# A minibinder against the bacterial ATP synthase epsilon chain

Target sequence: MTKQALRVTIRTPRETILDQDVAALRVPTKTGHVGLRPRGEPTVLAVEAGLVLLRTGGGMRYAGTAGGLLHTSNKAASLLTPLAVVGDNVESVSRQLDALLSEPSEEMEARRTLGRLETRIRQELGQGDEISGPTKGRT

Starting binder: DLEEIQKETKEKIKQAKKEGKSEREINKIIVEGFLKMFIKEAKKHGAYTEEELEEKAEEMREALQ

Every structure and binding outcome here was computed, and none was measured.

## 1. E3->A

Binder E3, in helix 1, only grazed target R11. E3->A rendered the binder neither more nor less potent in prediction, so the starting design remained the running best. The alanine had no lasting target contact, and the glutamate had probably contributed little.

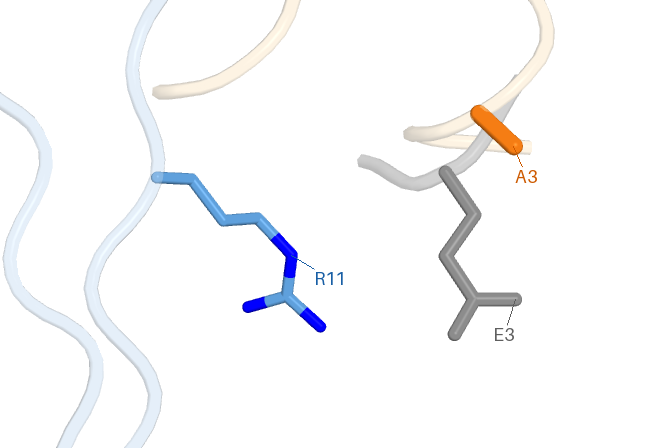
E3->A near target R11, with the old side chain gray, the new one orange and target residues blue. Only one of the repeated predictions is pictured each time, with dashes for its possible hydrogen bonds; the description keeps to bonds found in a majority of the models.

## 2. E41->R

Binder E41, in helix 2, rested against target L80. The E41->R variant was predicted to be a weaker binder than the running best and was dropped. It could not be placed reliably on the target, so any role of length or reversed charge remained conjecture.

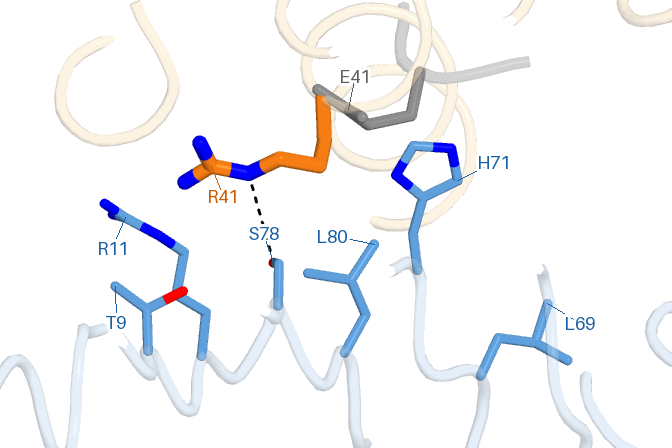
E41->R among target R11, L69, H71 and L80.

## 3. E23->P

Binder E23, early in helix 2, brushed target E106. E23->P improved predicted binding and was kept. The binder shifted, the proline met target E109, and binder K17 formed a salt bridge with target E106. Proline often suits the start of a helix, and removing a negative charge beside these glutamates may also have helped.

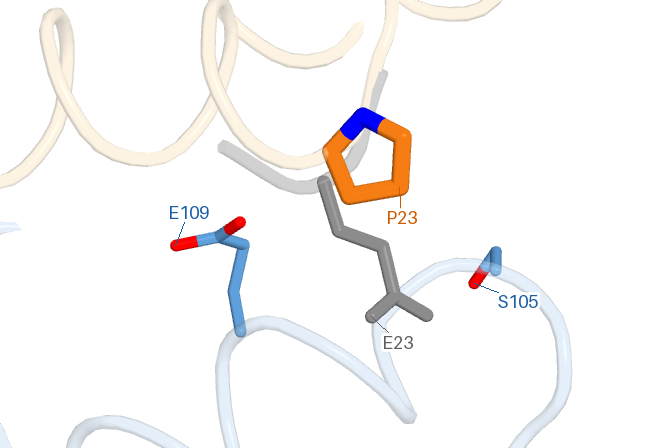
E23->P near target S105 and E109, with the old binder laid onto the new pose.

## 4. L2->V and L64->A

Binder L2, in helix 1, touched target R11. Binder L64, in helix 3, lay against target P82, and its backbone hydrogen-bonded to target R116. The computed verdict on the pair was detrimental, and neither swap was kept. The valine still reached R11, whereas the alanine merely skimmed target T113. Lost packing on P82 was a plausible cause, though the swaps were not separated.

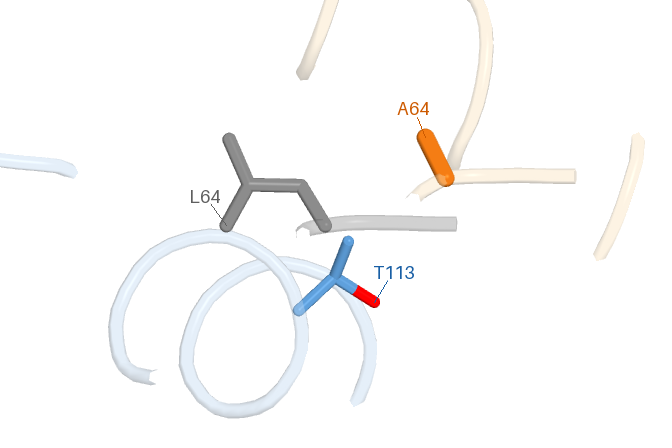
L64->A near target T113, with the old binder laid onto the new pose.

## 5. E41->A

This step trimmed binder E41, the neighbor of target L80, to a methyl side chain. Against the running best, the variant lost on predicted affinity and was set aside. No dependable binding arrangement emerged. Since alanine and arginine both fared worse, something particular to glutamate, perhaps its charge and reach, seemed to matter.

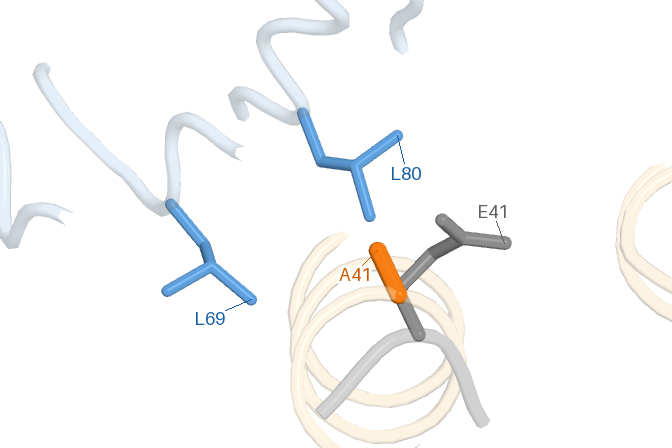
E41->A near target L69 and L80, with the variant laid onto the earlier pose.

## 6. F34->K and A63->D

Binder F34, in helix 2, nestled among target P13, G68, L80, T81 and P82, while binder A63, in helix 3, just reached target R116. The prediction marked the double swap as a far worse binder, and it was discarded. Its placement was too uncertain to assign contacts. Putting lysine into a largely nonpolar patch was probably costly, although the aspartate may have shared the blame.

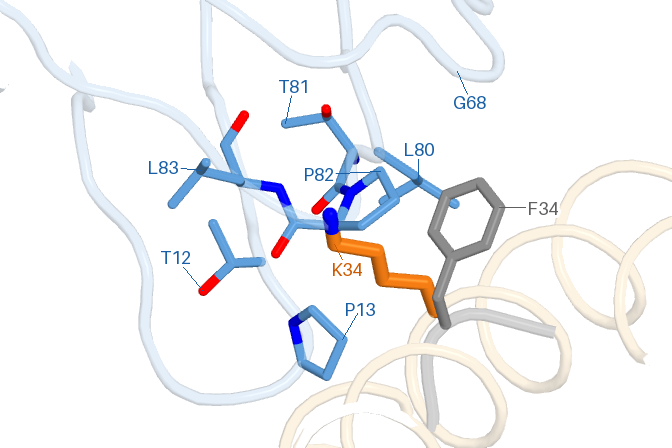
F34->K among target P13, G68, L80, T81 and P82, with the variant laid onto the earlier pose.

## 7. F34->L

Here leucine replaced binder F34 in the same patch, with no other swap. F34->L rendered the binder less potent in the model, and phenylalanine stayed. Leucine retained target P13, L80, T81 and P82 but missed G68. The binder moved, separating its M37 from target P13 and its E41 from target L80. Hydrophobicity alone apparently could not replace the broad ring.

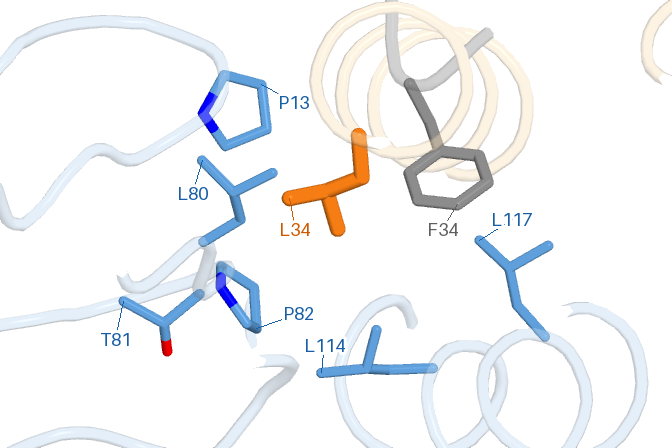
F34->L among target P13, L80, T81 and P82, with the old binder laid onto the new pose.

## 8. I13->D and M37->I

Binder I13, in helix 1, leaned on target R14, and binder M37, in helix 2, spanned target R11, T12, P13 and L80. The variant was expected to bind more weakly than the running best and was not retained. It yielded no trustworthy pose. Branched isoleucine may fit poorly where flexible methionine lay, or aspartate may have sacrificed packing along R14.

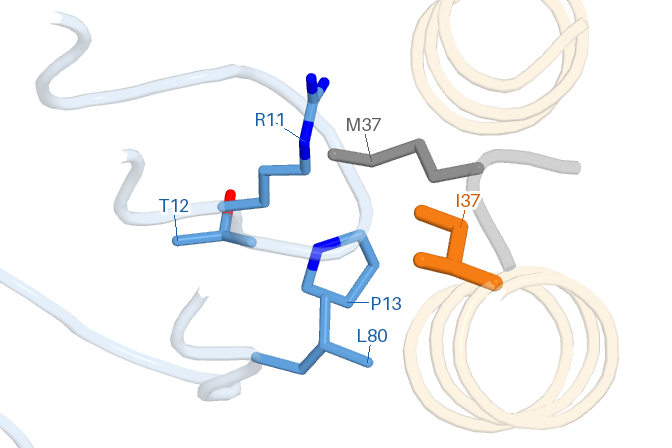
M37->I beside target R11, T12, P13 and L80.

## 9. P23->Y and H45->Y

In helix 2, binder P23 touched target E109, and binder H45 both pressed against and hydrogen-bonded to target H71. The two swaps left predicted binding about the same, and the running best stood. Binder Y23 lay against target S105 and E106, while binder Y45 kept the H71 contact without the hydrogen bond. Both sites may tolerate tyrosine, or opposing effects may have cancelled.

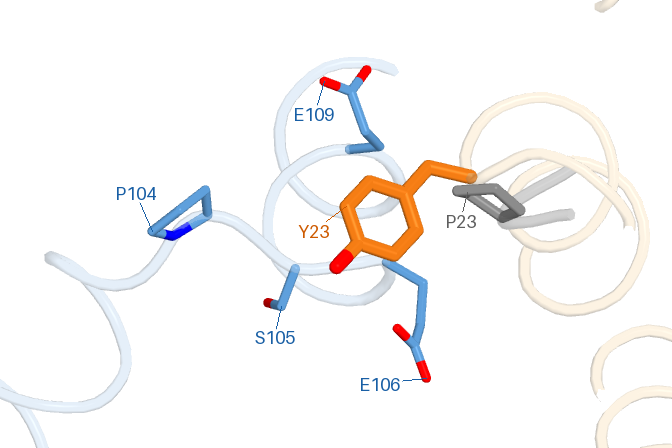
P23->Y near target P104, S105, E106 and E109.

## 10. K10->R and L64->Y

Binder K10, in helix 1, lay along target R14, and binder L64 contacted target P82 and R116. The computed verdict was beneficial, and both swaps were carried forward. The arginine stayed against R14 and added a hydrogen bond to its backbone. The tyrosine stayed against P82 and hydrogen-bonded to the backbone of target A66. Adding a polar anchor while preserving packing probably helped, though neither swap could be credited alone.

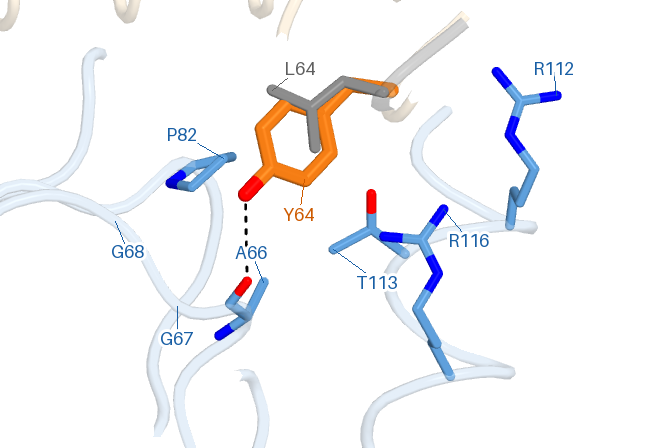
L64->Y among target A66, P82, T113 and R116.

## 11. F34->L

Leucine was tried in the updated binder, where F34 still touched target P13, G68, L80, T81 and P82. Against the running best, the variant lost on modelled affinity and was rejected. The G68 contact again vanished, and in the shifted pose binder Y64 lost its hydrogen bond to target A66 and its packing on P82. The ring may therefore help position other parts of the interface.

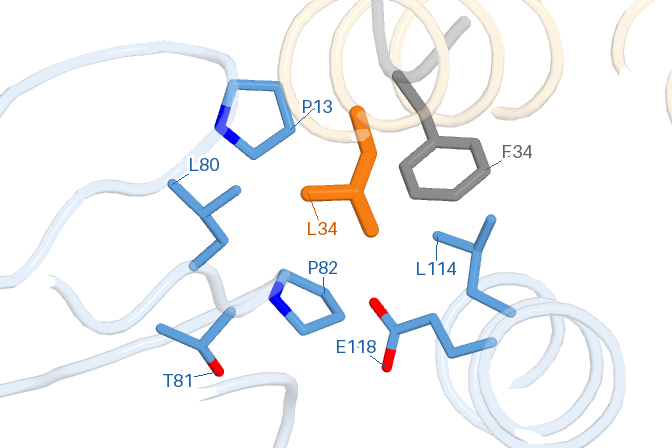
F34->L beside target P13, L80, T81 and P82, with the old binder laid onto the new pose.

## 12. L35->V

Binder L35, in helix 2, had no consistent contact with the target. The prediction marked L35->V as probably a better binder, and it became the running best. Valine made no consistent contact either, so the contacts did not explain the gain. An effect on the binder's internal packing was one possibility.

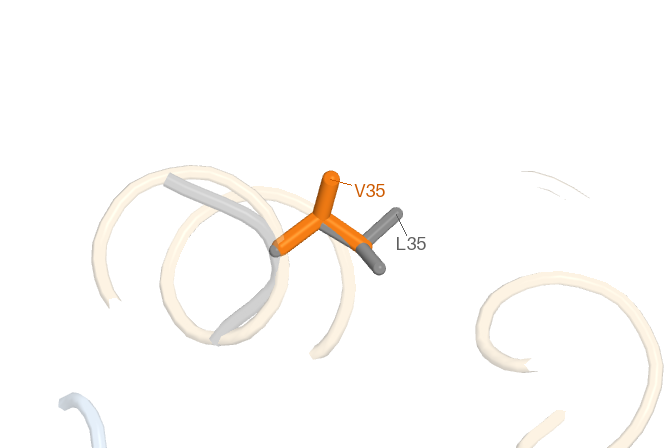
L35->V, with no target residue close enough to be drawn.

## 13. F34->V

Binder F34 now sat against target P13, L80, T81 and P82. F34->V rendered the binder less potent in prediction and was not adopted. Valine reached only the two prolines, the pose changed, and binder E41 parted from target L80. As with leucine, the side chain was probably too small to cover the patch.

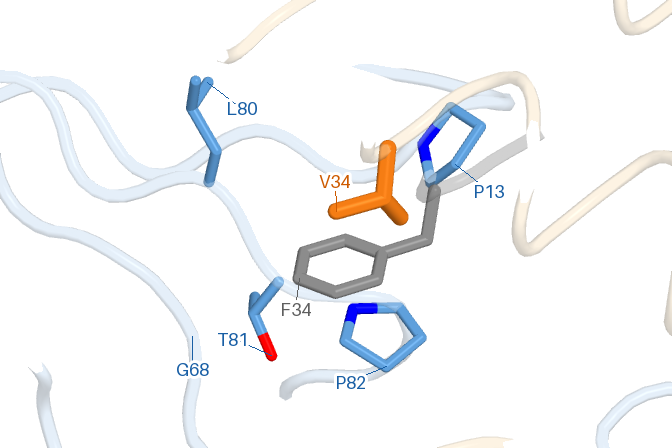
F34->V among target P13, G68, L80, T81 and P82.

## 14. E3->D and A63->K

Binder E3 had no stable partner at this stage, while the backbone of binder A63 hydrogen-bonded to target R116. The variant was predicted to be a stronger binder than the running best, and both swaps were kept. The aspartate formed a salt bridge with target R11, which also gained a hydrogen bond from binder Q6. The lysine only brushed target E48, A66 and R116. The polar network around R11 offered the readier explanation, but neither swap was tested alone.

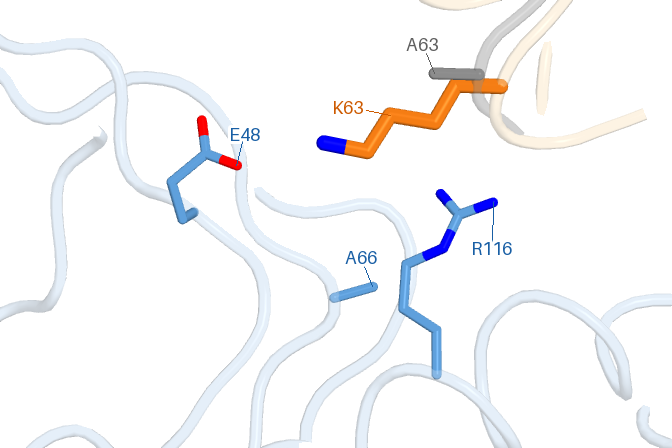
A63->K near target E48, A66 and R116.

## 15. N27->R and F34->L

In helix 2, binder N27 touched target E109, and binder F34 covered its usual patch, including target G68. The bottom line was poorer predicted binding, and both swaps were dropped. Arginine made only glancing contact with target E106, M108 and E109, leucine again missed G68, and binder H45 lost its hydrogen bond to target H71. Given the earlier steps, leucine could have accounted for the loss, leaving the effect of arginine unknown.

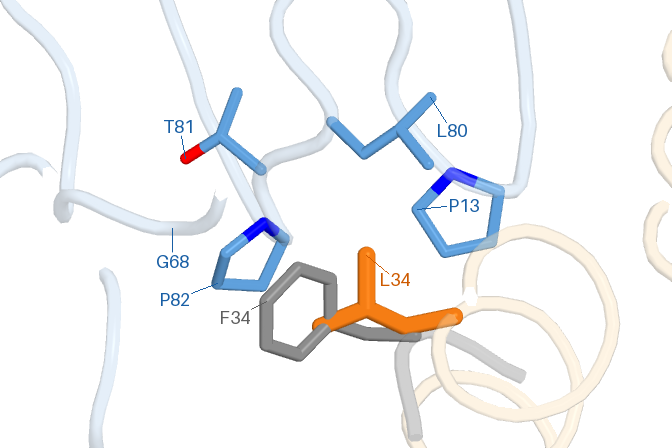
F34->L among target P13, G68, L80, T81 and P82.

## 16. I30->K and H45->L

Binder I30, in helix 2, rested on target P13, and binder H45 hydrogen-bonded to target H71. The computed verdict was strongly detrimental, and the running best stood. Lysine brought a positive charge close to target R14, while leucine touched target V44 and H71 without a hydrogen bond. The binder shifted, and its K17 lost the salt bridge to target E106. Charge repulsion was a likely contributor, though the swaps were not separated.

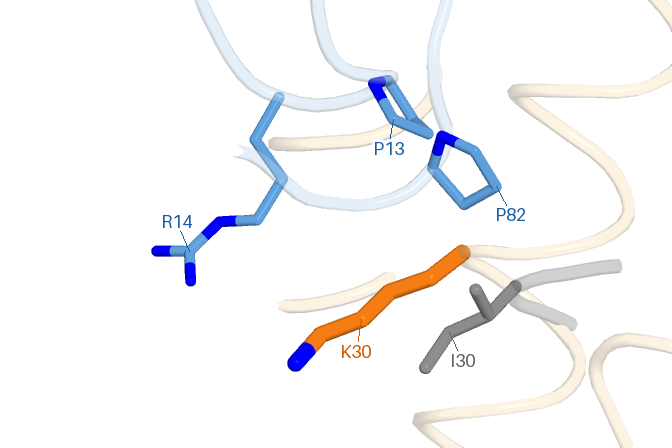
I30->K near target P13, R14 and P82.

## The resulting design and what the target favors

The best design overall was: DLDEIQKETREKIKQAKKEGKSPREINKIIVEGFVKMFIKEAKKHGAYTEEELEEKAEEMREKYQ

It carried E3->D, K10->R, E23->P, L35->V, A63->K and L64->Y. It was predicted to bind far better than the start, with a confidently modelled interface.

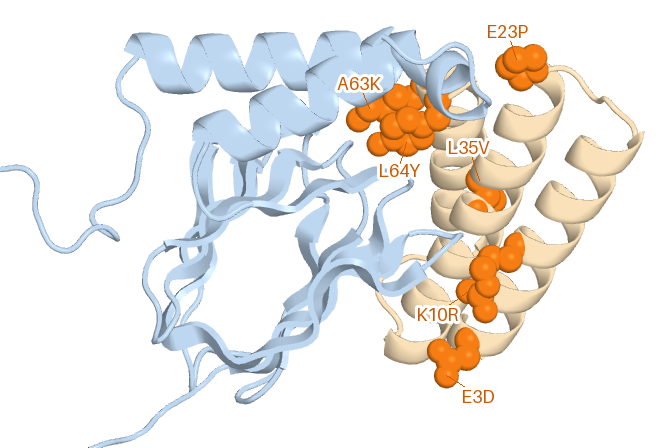
The final complex, with the target pale blue, the binder pale orange and side chains that differ from the start as orange spheres.

The predictions favored a nonpolar center, with binder F34 covering target P13, G68 and L80 to P82, flanked by binder I30 and M37. Farther along that helix, they preferred glutamate at binder position 41, beside target L80, to arginine or alanine.

Around this center, the favored design paired binder D3 and Q6 with target R11, and used binder R10 and Y64 to combine packing with hydrogen bonds to the target backbone. The evidence for D3, R10 and Y64 came from paired swaps. Proline at binder position 23, facing an acidic target helix, and valine at position 35 each helped alone.

The predictions argued most clearly against a smaller aliphatic residue at binder position 34. With the caution due to paired swaps, they also disfavored lysine at binder positions 30 or 34, aspartate at 13, isoleucine at 37 and alanine at 64.